Substitutions in a minibinder against a DUF636 domain protein

The target is a DUF636 domain protein from Eurotiales.

Target sequence: MSAKTCMGACLCGKLKYRIDLSPDQPLPKLVICHCISCKRYTGSAYSSNIIVPQSAFTFTSGEPKLFMDDTDAGPKLRRQFCGDCGSPITSEPNQSPDLIVIKSGTLYDRDLFTEVGAEIYCSRKDKFLDNLSGAHPRMEKGTE

Starting binder sequence: GDDDEDEDDIEDGFEQVFVQKGNKLYLFLFYYKYDKKKKKTQNATAYVYAIDLDKDDFGFKKLDFEIKGFSPKELEEMLENNPKEIIEETEKSQ

This is the structural model for those sequences.
């Protein structure tokens, strides 16, 4: 019956946030992005994201650093990140200021976010991703 | 007393539906208020956002179109069965 709160932080822990959900609403769905900007911002083969209303998102500790990033989608896309450790947190479209895109790898309970709602810019998907289910070694530490 | 009690029994929530049509991704974001006393959703409104999938990045543009009178589940079913009509109405409003 109580509200759900999803929390996250940057790598160094200085910048923290929360996302407020009602107890009966489903968790936000993941959006996987293969665009070049997401790869560069996250330093990864793709970004994994959730999209929520700005009104649900609050920075709770620290001060984010802001990067004004022009894109083909519009005049500016704002990105907020930790200025100390570089962890990317948000992508905030200028033409939809009531939305905020959160890099889901920064969530504490990220394993709870299992449903993919969309995979976008798939024509830019790195080819190696097609081989992750292949015969390469898979290493797993024991649970003890 | 005042009507502040009624506001305290209301919870805010949101749900989302993603639909790809052509070279665009549409996000339908449903805002609802839930009345705990009546166990009933009220003031449900959906807003629609789109991005152009031949661009780069999360450049969502909010469309000038609102959807009222449907629950998120009802609209998800409508979009699964007949997405073209709903998206065409959204685009006509632009």
């Amino acid at each position: 019956m109580s509200a759900k709160t999803c929390m996250g932080a940057c790598l160094c822990g200085k910048l923290k946030y929360r996302i407020d959900l009602s107890p009966d609403q489903p968790l936000p769905k993941l959006v996987i992005c293969h665009c070049i900007s997401c790869k560069r911002y996250t330093g990864s083969a793709y970004s994994s994201n959730i999209i929520v209303p700005q009104s649900a998102f609050t920075f709770t500790s620290g001060e984010p650093k802001l990067f004004m990033d022009d894109t083909d989608a519009g005049p500016k896309l704002r990105r907020q990140f930790c200025g100390d450790c570089g962890s990317p947190i948000t992508s905030e479209p200028n033409q939809s200021p009531d939305l905020i895109v959160i890099k889901s790898g920064t969530l504490y309970d990220r394993d709870l976010f299992t449903e993919v709602g969309a995979e976008i810019y798939c024509s830019r998907k790195d080819k190696f991703l097609d081989n992750l289910s292949g015969a390469h070694p898979r290493m797993e530490k024991g649970t003890e | 007393g005042d009507d502040d009690e009624d506001e305290d029994d209301i919870e805010d929530g949101f749900e989302q539906v993603f639909v790809q049509k052509g070279n665009k991704l549409y996000l339908f974001l449903f805002y609802y208020k839930y009345d705990k006393k009546k166990k009933k959703t009220q003031n449900a409104t959906a807003y629609v956002y789109a991005i152009d999938l031949d661009k780069d990045d999360f450049g969502f543009k909010k469309l000038d179109f609102e959807i009222k009178g449907f629950s998120p589940k009802e609209l998800e079913e409508m979009l699964e069965n007949n997405p073209k009509e709903i998206i065409e109405e959204t685009e006509k409003s632009q």

All structures here are computed, and every effect on binding is a prediction drawn from them rather than a measurement.

1. Glu15 to Trp, in the binder's first strand, is a predicted gain for binding. Both side chains lie against target Pro26, but an indole plausibly suits the nonpolar proline ring better than a carboxylate does. Binder Tyr32 also gains a hydrogen bond to target Asp24. This mutant becomes the parent.

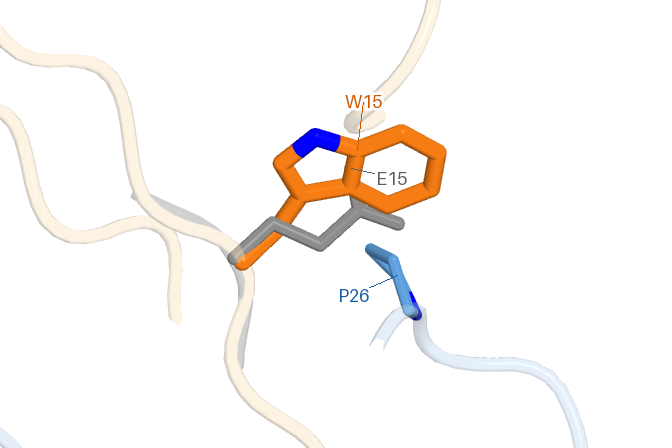
Glu15 to Trp beside target Pro26, with the old side chain gray, the new one orange and target residues blue. Throughout, dashed lines are the polar contacts of just the one model drawn; the discussion ignores those that don't recur across predictions.

2. As a result of Lys55 to Gly and Gly59 to Asp, both in a binder loop, predicted affinity rises. Position 55 keeps its backbone hydrogen bond to target Arg124. Where Gly59 only grazed the surface, Asp59 meets target Lys76 and hydrogen-bonds to Gln95. Reduced positive charge near these basic target residues may help, though neither substitution is isolated. Both carry forward.

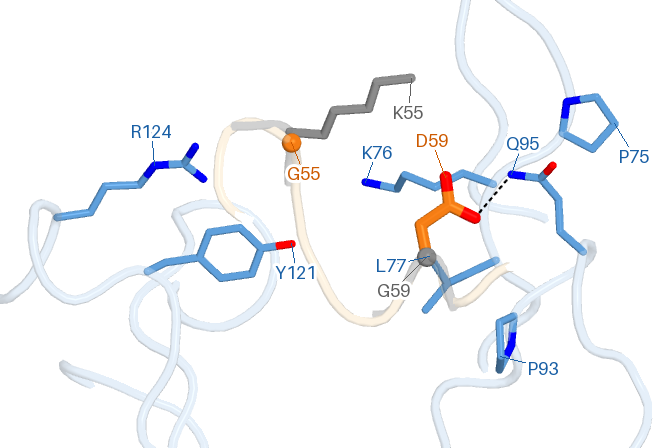
Gly59 to Asp and Lys55 to Gly, with target Lys76, Gln95 and Arg124.

3. Per the model, Gly13 to Leu with Lys61 to Thr probably impairs recognition of the target. Leu13 adds packing on target Ser22, and Thr61 still touches target Gln95, but binder Asp59 loses its hydrogen bond to that glutamine. The branched threonine may unsettle the loop. The parent stands.

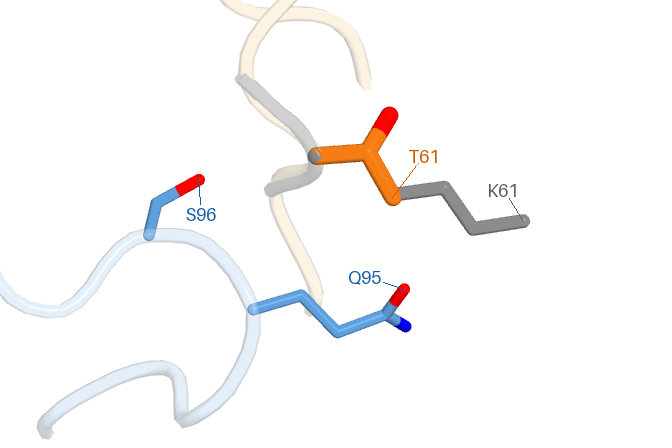
Lys61 to Thr, with target Gln95 and Ser96.

4. Combining Gln16 to Ser, Gly55 to Lys, Asp57 to Gly and Phe58 to Met is a predicted loss for binding. Ser16 appears too short to keep the hydrogen bond to the backbone of target Ile51. Gly57 gives up packing and a salt bridge to target Arg79, while Met58 retains most of the phenylalanine's contacts. The cost cannot be assigned to one substitution, and none is kept.

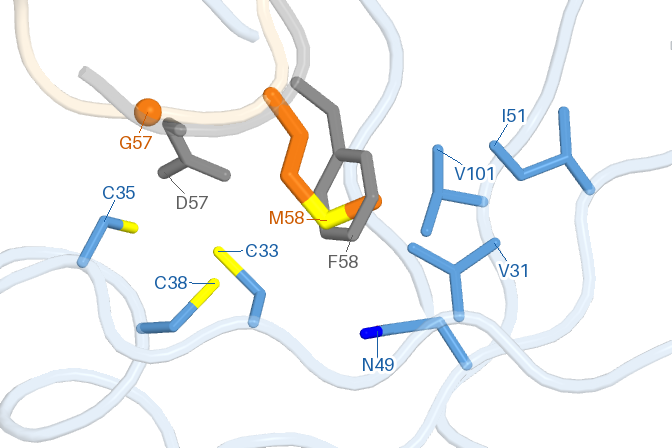
Phe58 to Met and Asp57 to Gly, with target Val31, Cys33, Cys35, Cys38 and Val101.

5. With Glu11 to Lys and Phe58 to Met, modelled affinity falls. Position 11 loses only a glancing contact with target Pro23. Met58 stays in the largely hydrophobic pocket around target Val31, Ile51 and Val101 but no longer reaches Cys38 or Ile120. Looser packing or the charge reversal could be responsible. The parent is retained.

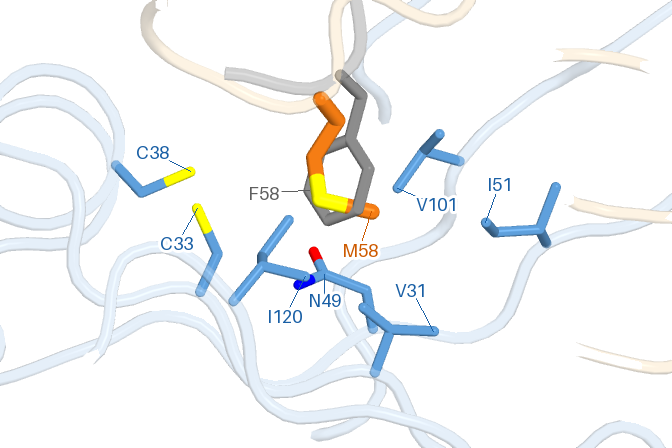
Phe58 to Met among target Val31, Cys33, Cys38, Ile51, Val101 and Ile120.

6. Phe18 to Thr with Leu53 to Pro probably impairs recognition severely, according to the model. In the first strand, Phe18 covered target Val31, Ile51 and Gly117, a patch the small threonine hardly reaches. In the loop, Pro53 abandons the leucine's contact with target Ile120. Lost hydrophobic burial is the likely cause, and the mutant is dropped.

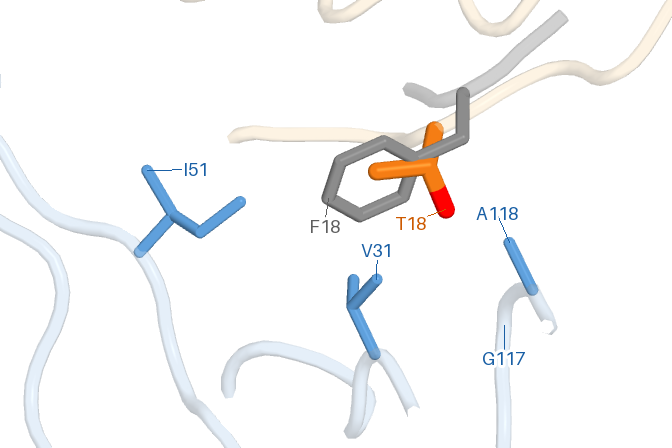
Phe18 to Thr, with target Val31, Ile51, Gly117 and Ala118.

7. The set Trp15 to Arg, Tyr31 to Thr, Asn81 to Asp and Ser93 to Ala is predicted to be roughly binding-neutral. Arg15 still rests on target Pro26 and adds a hydrogen bond to the Asp24 backbone, perhaps offsetting the loss of Tyr31's packing on target Pro53. Positions 81 and 93 lie in the binder's helix, without lasting target contact. The parent is unchanged.

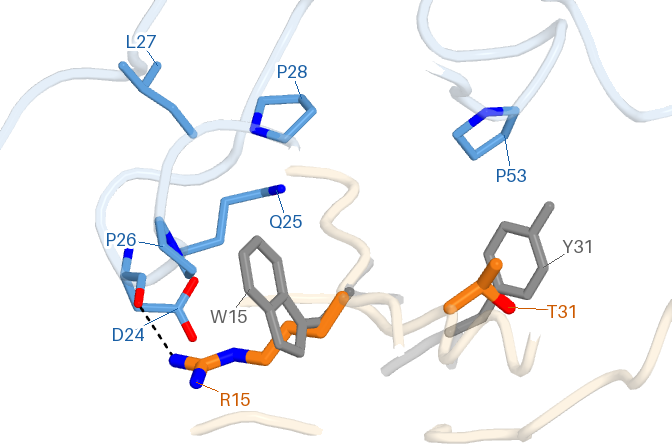
Trp15 to Arg and Tyr31 to Thr, with target Asp24, Pro26 and Pro53.

8. As a result of Trp15 to Arg, Phe30 to Ile, Phe58 to Met and Pro83 to Ala, computed affinity is gained. Arg15 preserves the contact with target Pro26. Met58 loses target Cys38 but holds Ile120, which binder Leu25 now also reaches. Ile30 and Ala83 make no stable target contact, although alanine generally suits a helix better than proline. The contacts do not clearly explain the gain. This mutant becomes the parent.

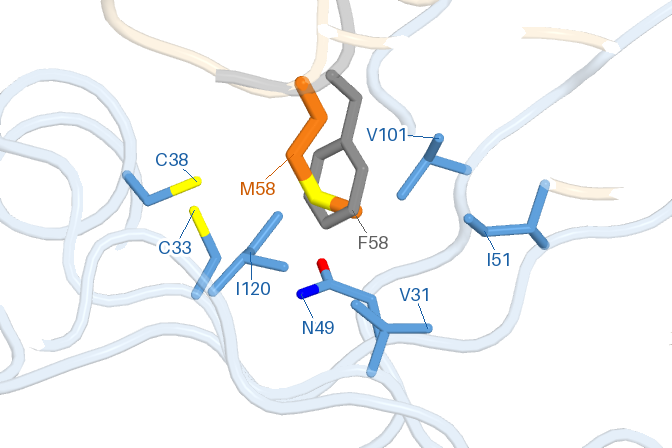
Phe58 to Met, with target Val31, Cys33, Cys38, Asn49, Ile51, Val101 and Ile120.

9. Per the model, Asp56 to Trp with Lys61 to Gln probably weakens recognition. Asp56 hydrogen-bonded to the target's helical Ile36 and Ser37 and formed a salt bridge with Arg124. Tryptophan makes only a backbone hydrogen bond to target Tyr121, suggesting that this site prefers a small anion. Gln61 also loses a backbone hydrogen bond to target Ser96. Neither is kept.

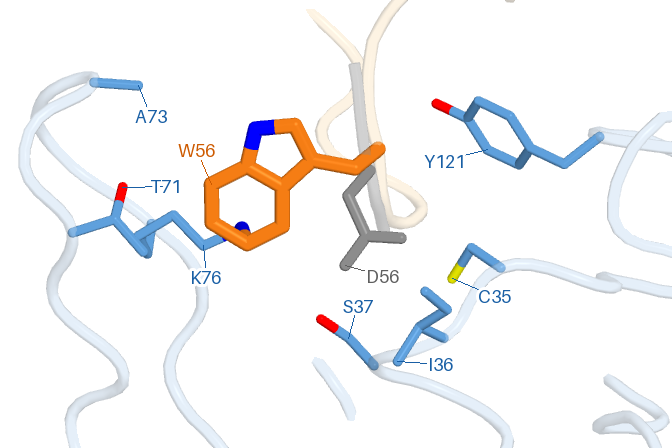
Asp56 to Trp, with target Cys35, Ile36, Ser37 and Tyr121.

10. Together, Asp12 to Gly, Leu53 to Phe, Phe60 to Val and Lys62 to Ile are a large predicted loss for binding. Val60 no longer reaches the nonpolar target residues Ile51 and Leu99. Ile62 forfeits the salt bridge to target Asp98 and backbone hydrogen bonds to Gln95 and Ser96. These losses seem the likeliest causes, since position 12 is marginal and Phe53 keeps the leucine's partners. The parent stays.

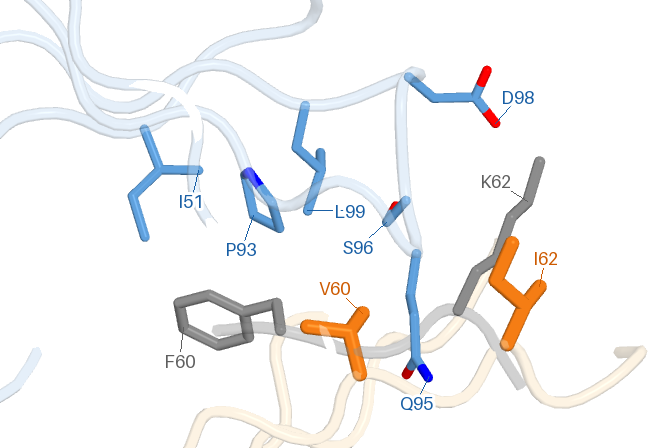
Phe60 to Val and Lys62 to Ile, with target Ile51, Gln95, Ser96, Asp98 and Leu99.

11. With Arg15 to Ile, Tyr31 to Glu, Tyr32 to Leu and Lys62 to Glu, predicted affinity drops sharply. Glu62 replaces the salt bridge with a like charge beside target Asp98, which probably repels it. In the second strand, Leu32 lacks the tyrosine's hydrogen bonds to target Ser22 and Asp24, and Glu31 leaves target Pro53. Ile15 still meets target Pro26. The mutant is discarded.

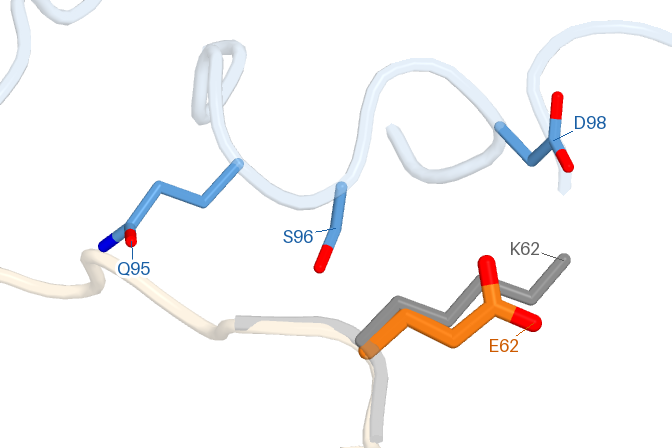
Lys62 to Glu, with target Gln95, Ser96 and Asp98.

12. In the model, the combination of Arg15 to His, Gln16 to Ile, Ile51 to Lys and Asp59 to Thr probably damages recognition badly. His15 and Thr59 lose hold of target Pro26 and Leu77, respectively, and the Ile16 side chain cannot hydrogen-bond to the target backbone. Binder Lys51 gains packing on target Tyr121, but the whole binder shifts, obscuring individual effects. Nothing carries forward.

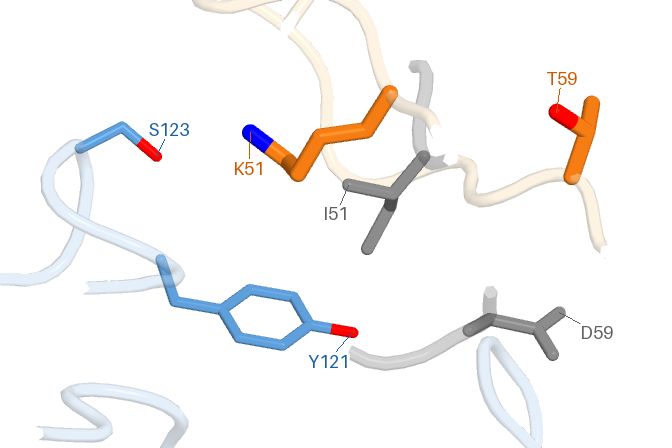
Asp59 to Thr and Ile51 to Lys near target Tyr121 and Ser123, with the old binder laid onto the new pose.

13. Gln16 to Leu with Tyr34 to Leu is a predicted loss for binding. Leu34 keeps the tyrosine's contacts with target Pro23 and Asp24. Leu16 touches target Ile51 but loses the hydrogen bonds to the Lys29 and Ile51 backbone. As with serine and isoleucine here, the missing amide is a plausible cause. The parent remains.

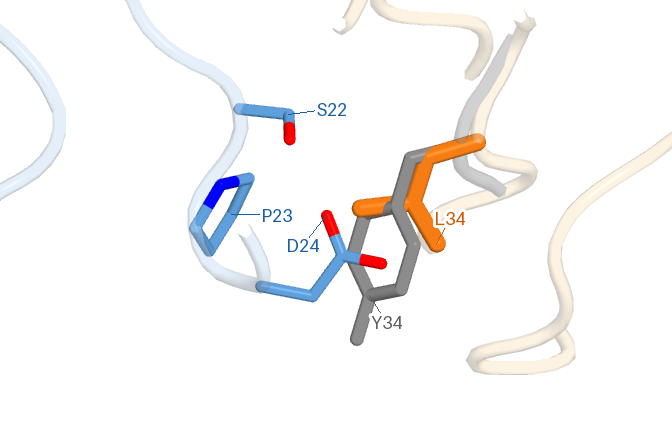
Tyr34 to Leu, with target Ser22, Pro23 and Asp24.

14. After Leu27 to Met and Asp57 to Asn, computed affinity is essentially neither gained nor lost. Met27, in the second strand, adds target Leu99 to its contact with Ile51. Asn57 loses packing and the salt bridge to target Arg79, but also removes a like charge near target Asp69. These effects may cancel. The parent is kept.

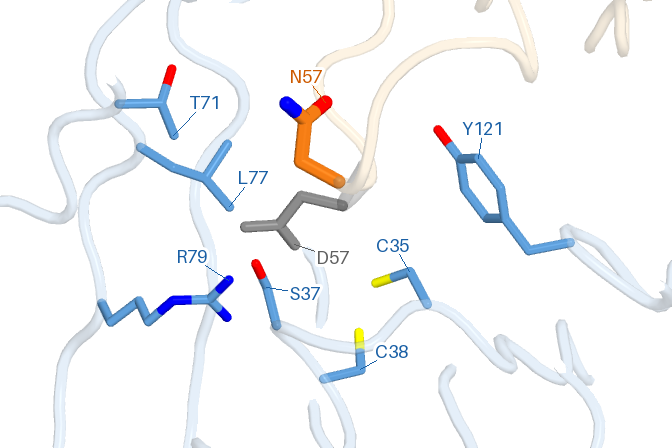
Asp57 to Asn, with target Cys35, Ser37, Leu77, Arg79 and Tyr121.

15. Per the model, Tyr31 to Arg probably leaves recognition intact. Arginine keeps the packing on target Pro53 and adds a hydrogen bond to Ser55, to no clear benefit. An aromatic ring thus seems dispensable here. The substitution is not adopted.

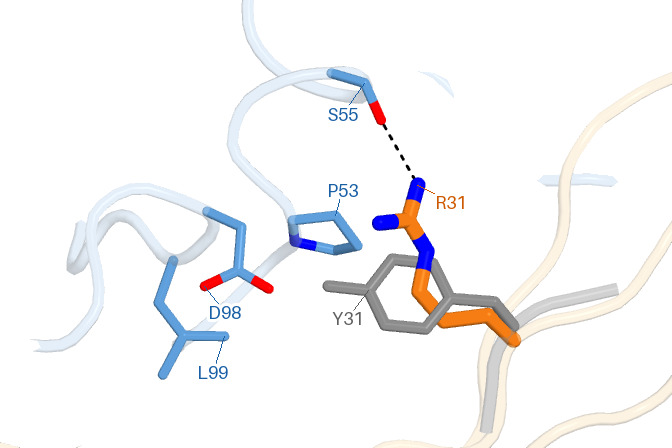
Tyr31 to Arg, with target Pro53 and Ser55.

16. The set Phe14 to Met, Arg15 to Ile, Leu53 to Val and Met58 to Trp is a large predicted loss for binding. Met14 keeps target Pro53 but gives up the ring's packing on Leu21, Gln25, Pro28 and Val52. Trp58 loses target Cys33 and Ile51, perhaps being too bulky for the pocket. Ile15 and Val53 retain their target partners. The parent stands.

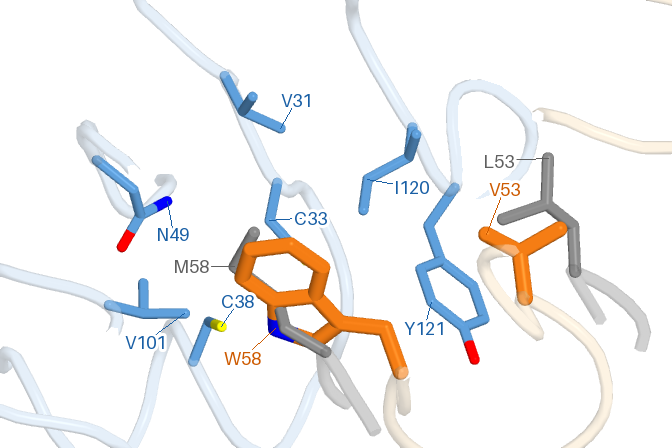
Met58 to Trp and Leu53 to Val, with target Val31, Cys33, Val101, Ile120 and Tyr121.

The best design is mutant 8, predicted to bind far better than the start, with a confidently modelled interface. Overall it carries Glu15 to Arg, Phe30 to Ile, Lys55 to Gly, Phe58 to Met, Gly59 to Asp and Pro83 to Ala.

Final binder sequence: GDDDEDEDDIEDGFRQVFVQKGNKLYLFLIYYKYDKKKKKTQNATAYVYAIDLDGDDMDFKKLDFEIKGFSPKELEEMLENNAKEIIEETEKSQ

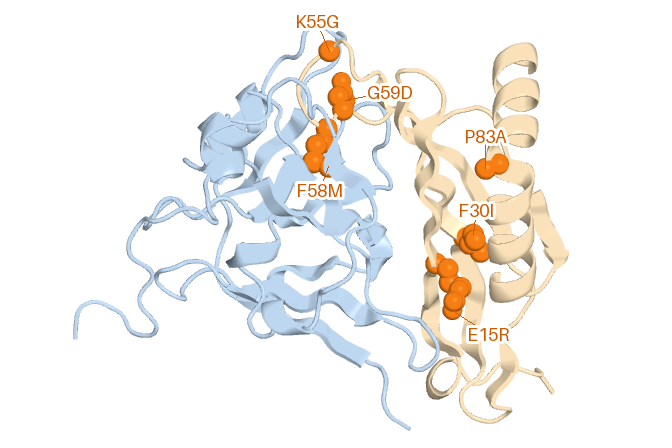
The whole final complex, with the target pale blue, the binder pale orange and side chains that differ from the start as orange spheres.

The predictions favor a binder that grips this target through its first strand and the loop spanning positions 53 to 62, though most evidence comes from combined substitutions. Nonpolar surfaces appear to want large hydrophobic side chains: Phe14 by target Pro28 and Val52, Phe18 over Val31, Leu53 on Ile120, Met or Phe at 58 in the Val101 pocket, and Phe60 on Leu99. Trp or Arg at 15 suits target Pro26.

The favored polar contacts are Gln16 to the target backbone, Tyr32 to target Ser22 and Asp24, Asp56 to Ser37 and Arg124, and Lys62 to Asp98, with Gly55, Asp59 and Lys61 alongside. Positions 27, 31 and 57 tolerate some change. The predictions argue against shrinking the phenylalanines at 14, 18 and 60, placing tryptophan at 56 or 58, removing the amide at 16, or setting an acid beside target Asp98.